Researcher: What is the target, and what is the starting binder?

Modeller: The target is a bacterial molybdenum cofactor biosynthesis protein, possibly one domain of it, and the binder is a nanobody. Both are numbered sequentially along the chain shown, not by an antibody scheme.

Target sequence: MNTLEIEWRHLEKDGSTCIRCTDTGQALNEVVAKLAEECRPHGWEIKYKETKLTEEDITESNMILFNGVPIESVIPEAKASESHCESCCEITGEPTTSCRTLEIKDQLYEGIPASIVREAICELAQCCK

Starting nanobody: QVQLQESGGGLVQPGGSLRLSCAASGDISSIFAMGWYRQSPGKQRELVATIISGRPASHVYSVKGRFTISRENAKNAWYLQMNSLKPEDTGVYYCHAVTFSAEQSWGQGTQVTVSS

This is the structural model for those sequences.
Amino acid sequence: MNTLEIEWRHLEKDGSTCIRCTDTGQALNEVVAKLAEECRPHGWEIKYKETKLTEEDITESNMILFNGVPIESVIPEAKASESHCESCCEITGEPTTSCRTLEIKDQLYEGIPASIVREAICELAQCCK
Amino acid sequence: QVQLQESGGGLVQPGGSLRLSCAASGDISSIFAMGWYRQSPGKQRELVATIISGRPASHVYSVKGRFTISRENAKNAWYLQMNSLKPEDTGVYYCHAVTFSAEQSWGQGTQVTVSS
Repeated sequence: MNTLEIEWRHLEKDGSTCIRCTDTGQALNEVVAKLAEECRPHGWEIKYKETKLTEEDITESNMILFNGVPIESVIPEAKASESHCESCCEITGEPTTSCRTLEIKDQLYEGIPASIVREAICELAQCCK
Repeated sequence: QVQLQESGGGLVQPGGSLRLSCAASGDISSIFAMGWYRQSPGKQRELVATIISGRPASHVYSVKGRFTISRENAKNAWYLQMNSLKPEDTGVYYCHAVTFSAEQSWGQGTQVTVSS
């Protein structure tokens, strides 16, 4: 049995998180639930955990790791980037807070969509066909 | 069945440089991704850099422009060049590998101490 451990690292304060993290979390919950059932017959177990970060670690917020490999390394032509995050500013109290984005070619993703999360899992676990 | 061994850690002054090396042995052809993590006292192990064959290296923001991960295929090794070191870079640095079957391997760690 091979194990794909998915870790989502995200800023959280008092039960709240930024908009892009909320969107990414929803995408993760959707995809992980579906693929856990699809992958088990192929000898793959999917484990998922959240790692809640404080303001001190804001530069790691909204990071998705697959067995320790970041999503931008799994998806072709992807790279980590950053953009101004107003909802993060409300959480940190800092007016110029920037948070992680995912850039694929010339497309910027602040919240990581379910289709991209699925592509990464399928690339690693070989269980999507 | 990949074994990893780090080397190159040590004590260095702020602003100095170190080069960490990771030597891989065992089923080398199965390695999909290579990386470096670090763990500072009282903190969780955190990603520093990752590289996959044929793709640009990825570095976390706190080390971008100062650290560079690189790979030497002929020696089955990868490196972390650390420049402009700061006291907050102090920690144990772990070599990391992931196979095409998503199996993870970790080195034993090498201590980096940045102190004046």

Researcher: How does the starting design sit?

Modeller: All three CDRs and part of the framework face the target. In CDR1, F32 rests on the target's L124 and A33 on its V69. In CDR2, T50 meets P70, I52 meets S73, and R55 hydrogen-bonds to the backbone of S73 and V74 while lying against P76. In CDR3, H96 covers G68, V98 touches N67 and V69, A102 sits on W44, and Q104 bonds to N67. From the framework, Y37 reaches G68, L47 covers M63 and P70, Y61 touches S81 and E82, and K43 pairs with the acidic E56 and D57. E46 lies close to the target's E60, a like charge.

Researcher: How solid is all this?

Modeller: Structures and binding changes alike are a model's predictions; nobody has observed them.

Researcher: The first round is I52→V, in CDR2. What does the old residue do?

Modeller: I52 lies against the target's S73. The mutation is superior by the score, so V52 joins the current lead. V52 still rests on S73. The contact is the same in kind, so it doesn't explain the gain; a slightly smaller side chain may simply fit better.

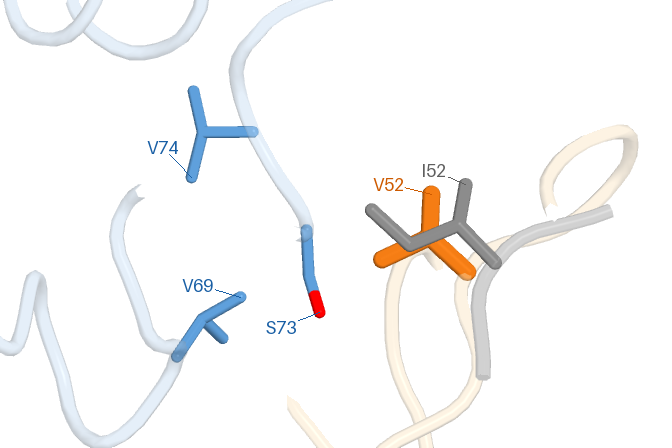
Close-up of I52→V, with the old side chain gray, the new one orange and the target's V69, S73 and V74 blue. These views use one predicted model apiece and draw its polar contacts as dashes; the discussion ignores those that don't recur across predictions.

Researcher: Next, T50→F in CDR2 together with Q104→H in CDR3.

Modeller: T50 touches the target's P70, and Q104 lies on N67. By the score the pair is inferior, and the current lead stays. The binder shifts: F50 now meets V69 and S73, while H104 only grazes N67 and G68. R55 gains a salt bridge with E123, but A33 loses V69 and Y37 loses G68. The bulk of F50 may force the shift, though the round can't separate the two mutations.

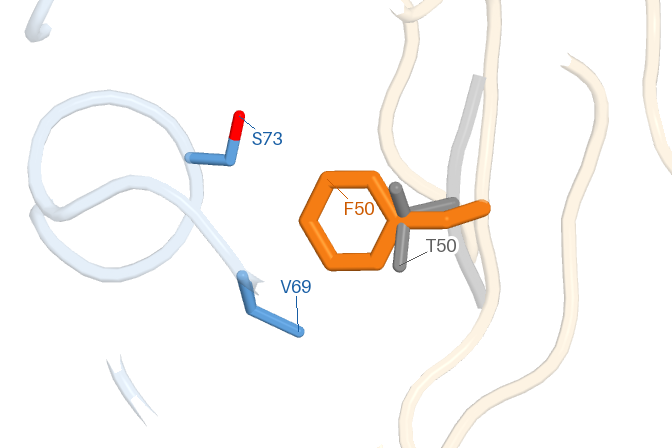
Close-up of T50→F, the old binder laid onto the new pose, with the target's V69 and S73.

Researcher: Then R55→Q, which swaps a charged CDR2 side chain for a neutral polar one.

Modeller: R55 hydrogen-bonds to the backbone of the target's S73 and V74 and lies against P76. Q55 is far inferior by the score, so R55 remains. The model can't place the variant with confidence, so there are no new contacts to read. Glutamine can still hydrogen-bond, so the likelier losses are the positive charge and some length.

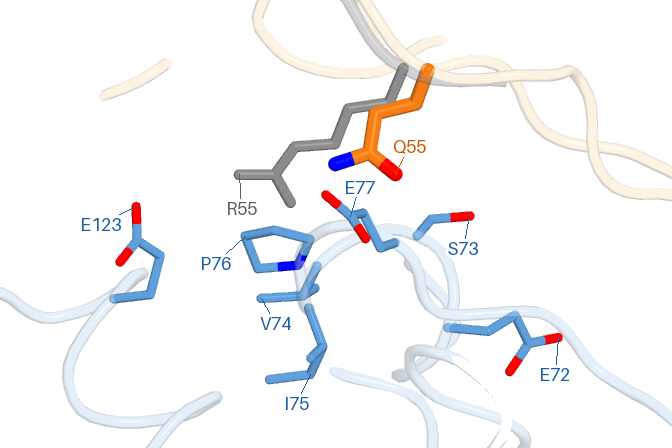
Close-up of R55→Q, with the target's E72, S73, V74, I75, P76, E77 and E123.

Researcher: What about R55→A with A102→G, trimming CDR2 and CDR3 at once?

Modeller: R55 has the contacts just described, and A102 sits on the target's W44. The double mutant is inferior by the score, and the current lead is unchanged. Neither A55 nor G102 keeps a steady contact, and the binder adopts a different pose. Two shortened side chains probably leave too little to hold the original one, but the blame can't be divided between them.

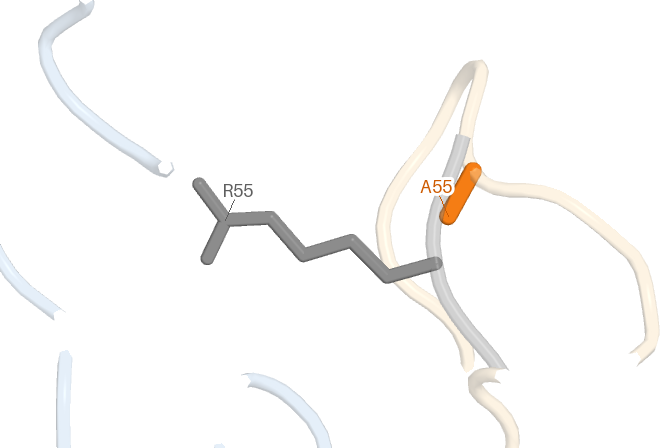
Close-up of R55→A, the old binder laid onto the new pose, with no target residue close enough to be drawn.

Researcher: On to CDR1, with A33→E.

Modeller: A33 is a small residue against the target's V69. Glutamate there is far inferior by the score, and A33 stays. The pose is too uncertain to yield contacts. A larger, charged side chain facing a greasy valine is a plausible cause.

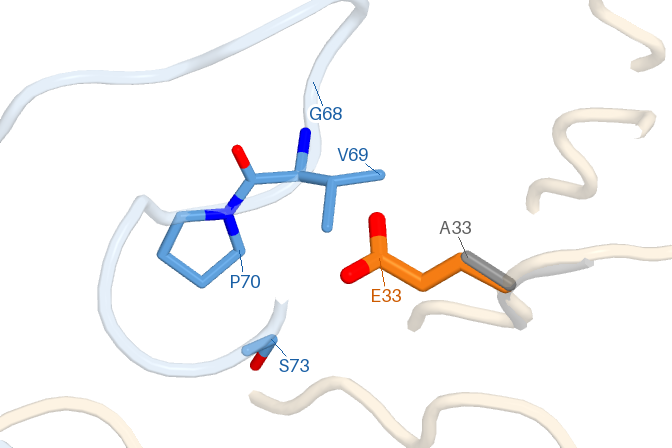
Close-up of A33→E, the variant laid onto the earlier design's pose, with the target's G68, V69, P70 and S73.

Researcher: Now S101→T in CDR3, a small polar residue gaining one methyl group.

Modeller: S101 has only a light contact with the target's N2. The score calls this round level, so the mutation isn't carried forward. T101 brushes N2 and W44, and K43 shows a salt bridge with D57. At so marginal a contact, one methyl group probably has little to act on.

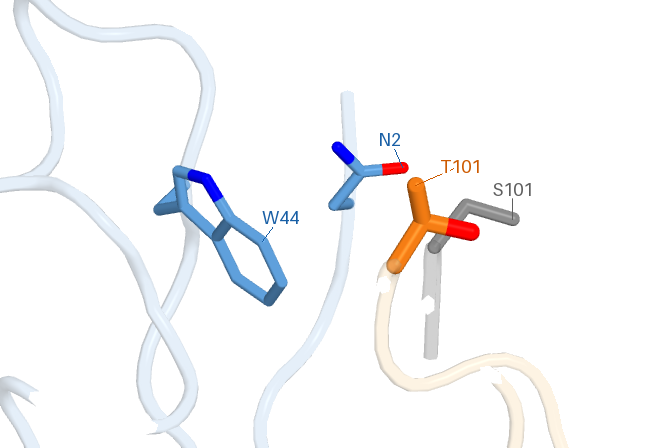
Close-up of S101→T, with the target's N2 and W44.

Researcher: The next round pairs F32→L in CDR1 with V98→R in CDR3.

Modeller: F32 rests on the target's L124, and V98 on N67 and V69. Together the mutations are far inferior by the score, and both are dropped. No trustworthy pose comes out. One likely problem is a long, charged arginine where a compact, greasy valine sat, but losing the aromatic ring at 32 could contribute too.

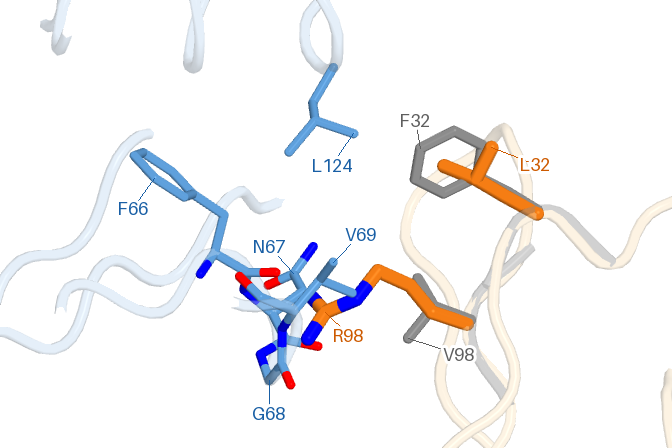
Close-up of V98→R and F32→L, the variant laid onto the earlier design's pose, with the target's F66, N67, G68, V69 and L124.

Researcher: Back to position 33, with A33→Y. This one is large but uncharged.

Modeller: The old contact is again alanine on the target's V69. Tyrosine is far inferior by the score, so A33 holds its place. Once more the model has no pose it trusts. Glutamate and tyrosine differ in charge and aromaticity but are both much bigger than alanine, so size is the simplest shared explanation.

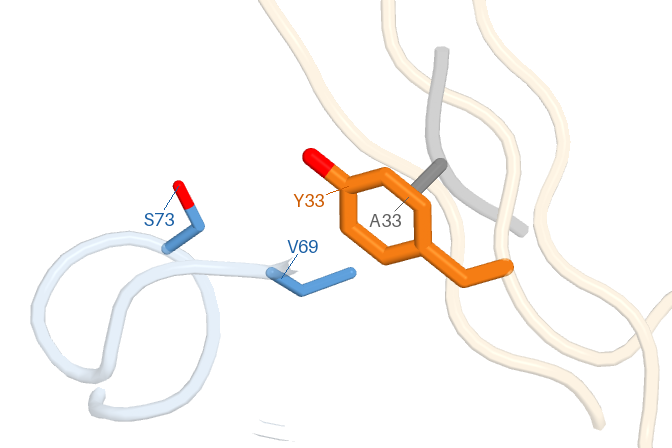
Close-up of A33→Y, with the target's V69 and S73.

Researcher: A102→L, alone this time, in CDR3?

Modeller: A102 touches the target's W44. Leucine is far superior by the score and becomes part of the current lead. L102 spans W44, N67 and L124, and its backbone hydrogen-bonds to N67. F32 also gains contact with V69, while R55 loses its contact with P76. A larger greasy side chain probably buries more surface against the tryptophan and leucine.

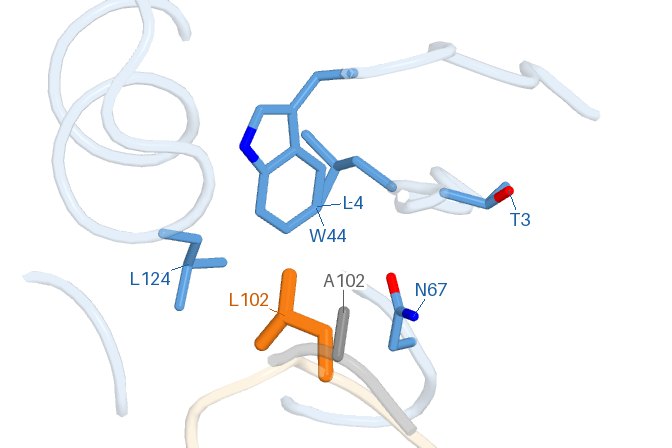
Close-up of A102→L, with the target's T3, L4, W44, N67 and L124.

Researcher: Does a greasy residue also suit CDR2 at S58→L?

Modeller: S58 hydrogen-bonds to the target's E72. L58 is inferior by the score, and the current lead stands. Leucine lies on P70 and E72 but cannot make that hydrogen bond. There are gains elsewhere: R55 bonds to the backbone of A78, V60 touches E60, and E46 moves away from E60. A33, however, loses V69. Trading a polar partner for a greasy one beside an acidic residue likely costs more than the added contact returns.

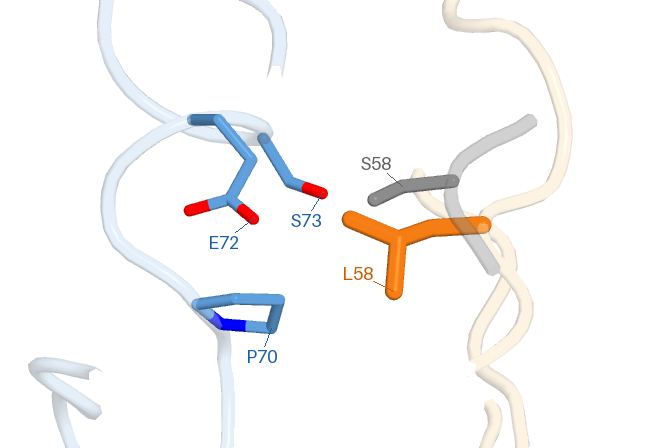
Close-up of S58→L, with the target's P70, E72 and S73.

Researcher: R55→K keeps the positive charge. How does it compare?

Modeller: R55 is hydrogen-bonded to the backbone of the target's S73 and V74. Lysine comes out level by the score, so arginine is kept. K55 lies on S73 and still bonds to the backbone of V74. Since neutral Q55 is far inferior, a long, positively charged side chain seems to be what counts here.

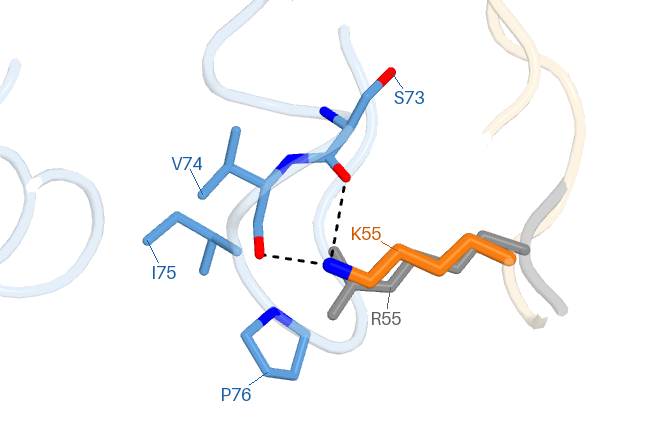
Close-up of R55→K, with the target's S73, V74, I75 and P76.

Researcher: And V52→T with R55→Y, both in CDR2?

Modeller: V52 lightly touches the target's V69 and S73, and R55 makes its two backbone hydrogen bonds. The pair is far inferior by the score and is rejected. T52 does sit on S73, but Y55 finds no lasting partner. S58 loses its bond to E72, and Y61 leaves T59 and E82 for A80 and R100. Losing the positive charge at 55 is a likely factor, though T52 may share the blame.

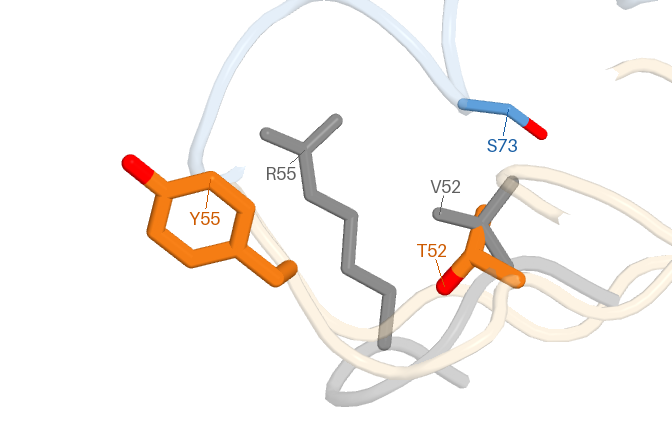
Close-up of R55→Y and V52→T, the old binder laid onto the new pose, with the target's S73.

Researcher: I28→V, in CDR1?

Modeller: I28 has no steady contact with the target. The score hardly moves, and I28 stays. V28 doesn't touch the target either, so a similar greasy residue has little to change.

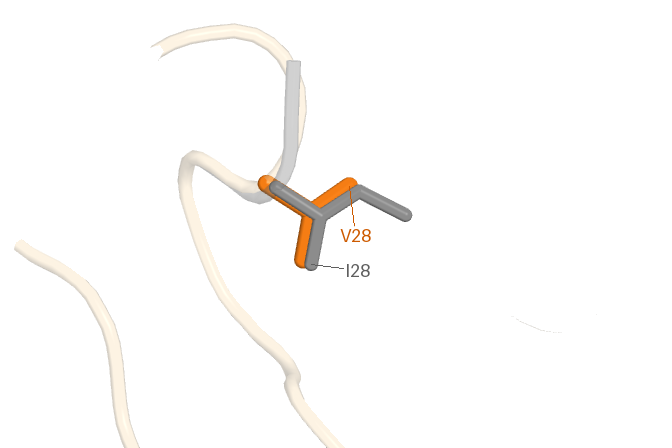
Close-up of I28→V, with no target residue close enough to be drawn.

Researcher: S101→T returns, now with S53→P in CDR2.

Modeller: S53 has no steady contact, and S101 only grazes the target's N2 and W44. The combination is superior by the score, so P53 and T101 both enter the current lead. Their own contacts barely change; the visible gain is L102 reaching L4. S101→T was level by itself, which points towards P53, perhaps because proline stiffens the loop. That earlier test came before L102, though, so the credit stays open.

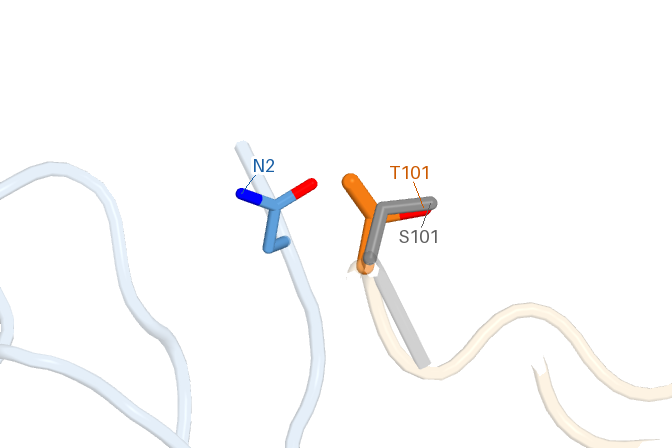
Close-up of S101→T, with the target's N2.

Researcher: Then Q104→G, which strips a CDR3 side chain.

Modeller: Q104 hydrogen-bonds to the target's E5 and lies on N67. Glycine is inferior by the score, and Q104 remains. G104 makes no steady contact, and nearby L47 loses M63, H96 loses G68 and V98 loses N67. With no side chain, glycine can't replace the bond to E5, and its flexibility may loosen the loop.

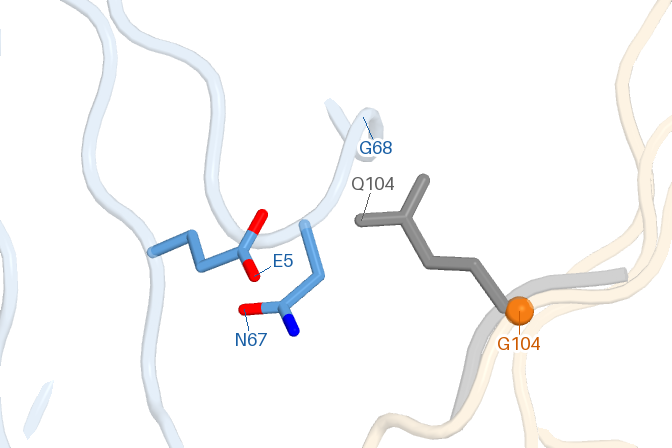
Close-up of Q104→G, with the target's E5, N67 and G68.

Researcher: T101→V swaps a hydroxyl for a methyl group. Does that matter?

Modeller: T101 skims the target's N2 and W44. Valine is level by the score, so T101 is kept. V101 touches the same two residues just as lightly, and K64 gains a hydrogen bond to the backbone of A80. The hydroxyl seems to contribute little.

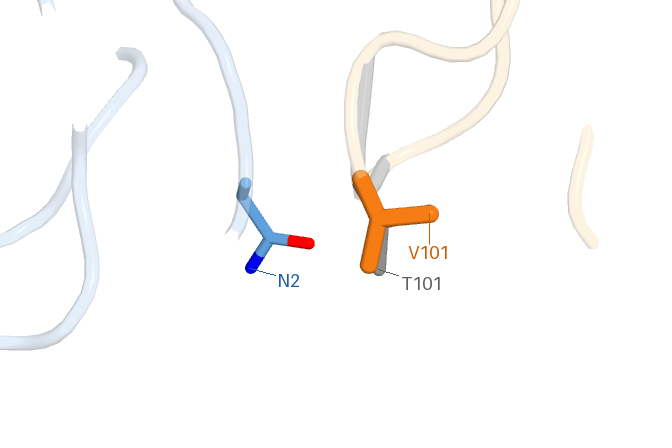
Close-up of T101→V, with the target's N2.

Researcher: Now two CDR3 mutations together, H96→Q and Q104→S.

Modeller: H96 covers the target's G68, while Q104 bonds to E5 and lies on N67. The pair is inferior by the score, leaving the current lead alone. Q96 and S104 both hydrogen-bond to the backbone of N67, and S58 touches E72, but V98 loses N67. Serine is probably too short to replace glutamine's reach to E5; how much the change at 96 costs is unclear.

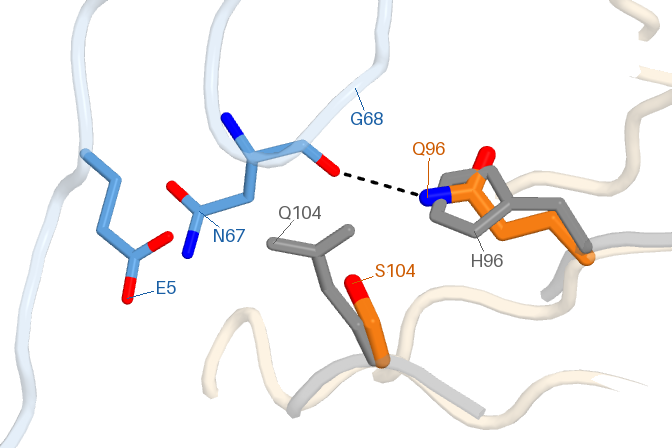
Close-up of Q104→S and H96→Q, with the target's E5, N67 and G68.

Researcher: And I31→L in CDR1 with V52→I, restoring the original residue at 52?

Modeller: I31 has no steady contact, and V52 only brushes the target's S73. This round is level by the score, so neither mutation is adopted. I52 sits more firmly on S73, L31 still touches nothing, and F32 loses V69. Those small changes may offset each other. Valine's earlier advantage at 52 may therefore depend on its surroundings.

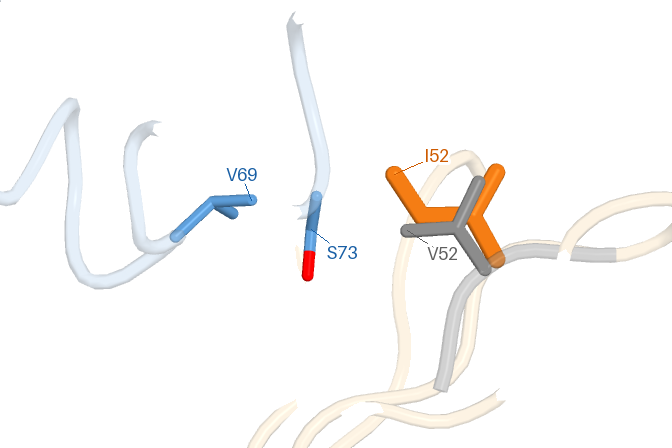
Close-up of V52→I, with the target's V69 and S73.

Researcher: So which design leads overall?

Modeller: The one carrying I52→V, S53→P, S101→T and A102→L. It is far superior to the starting design by the score, and its interface is predicted with confidence.

Final nanobody: QVQLQESGGGLVQPGGSLRLSCAASGDISSIFAMGWYRQSPGKQRELVATIVPGRPASHVYSVKGRFTISRENAKNAWYLQMNSLKPEDTGVYYCHAVTFTLEQSWGQGTQVTVSS

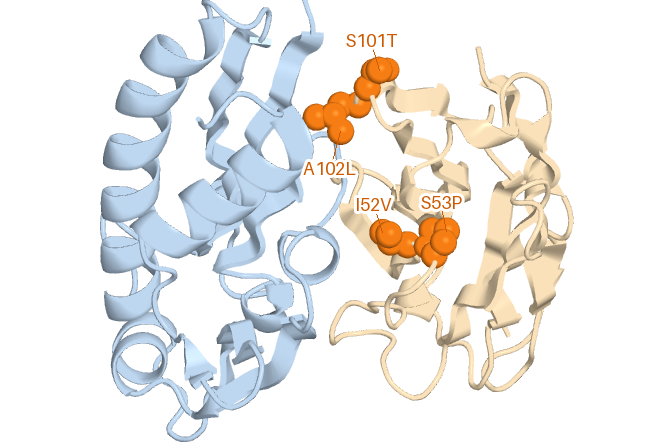
The whole final complex, with the target pale blue, the binder pale orange and the side chains that differ from the start shown as orange spheres.

Researcher: What does this target want from a binder?

Modeller: The predictions favor a greasy residue at 102, large enough to cover the target's W44, L4, N67 and L124; leucine there gives the largest gain from a single mutation. Position 55 favors a long, positively charged side chain near S73 and V74. Arginine and lysine score alike, while glutamine is far inferior. Alanine and tyrosine also fall short, though each was tested with a second mutation.

Position 33 should stay small beside V69, since both larger residues fail badly. At 58, a small polar residue that can bond to E72 is preferred over leucine. At 104, glutamine suits E5 and N67. Glycine is inferior alone, and histidine and serine are inferior in pairs.

Researcher: Where should the advice stay cautious?

Modeller: F32 and V98 form a greasy patch over L124, V69 and N67 that looks worth keeping, but they were only changed together. T50 and H96 were also changed only in pairs. Valine at 52 helps at first, yet isoleucine is level later, alongside I31→L. Proline at 53 is promising but never tested alone. Positions 28 and 101 tolerate similar side chains, so they offer little leverage by themselves. E46 still sits near the target's acidic D57 and E60, a like-charge clash that no round tests directly.

The main things to avoid are bulk at 33, loss of positive charge at 55 and loss of glutamine's reach at 104.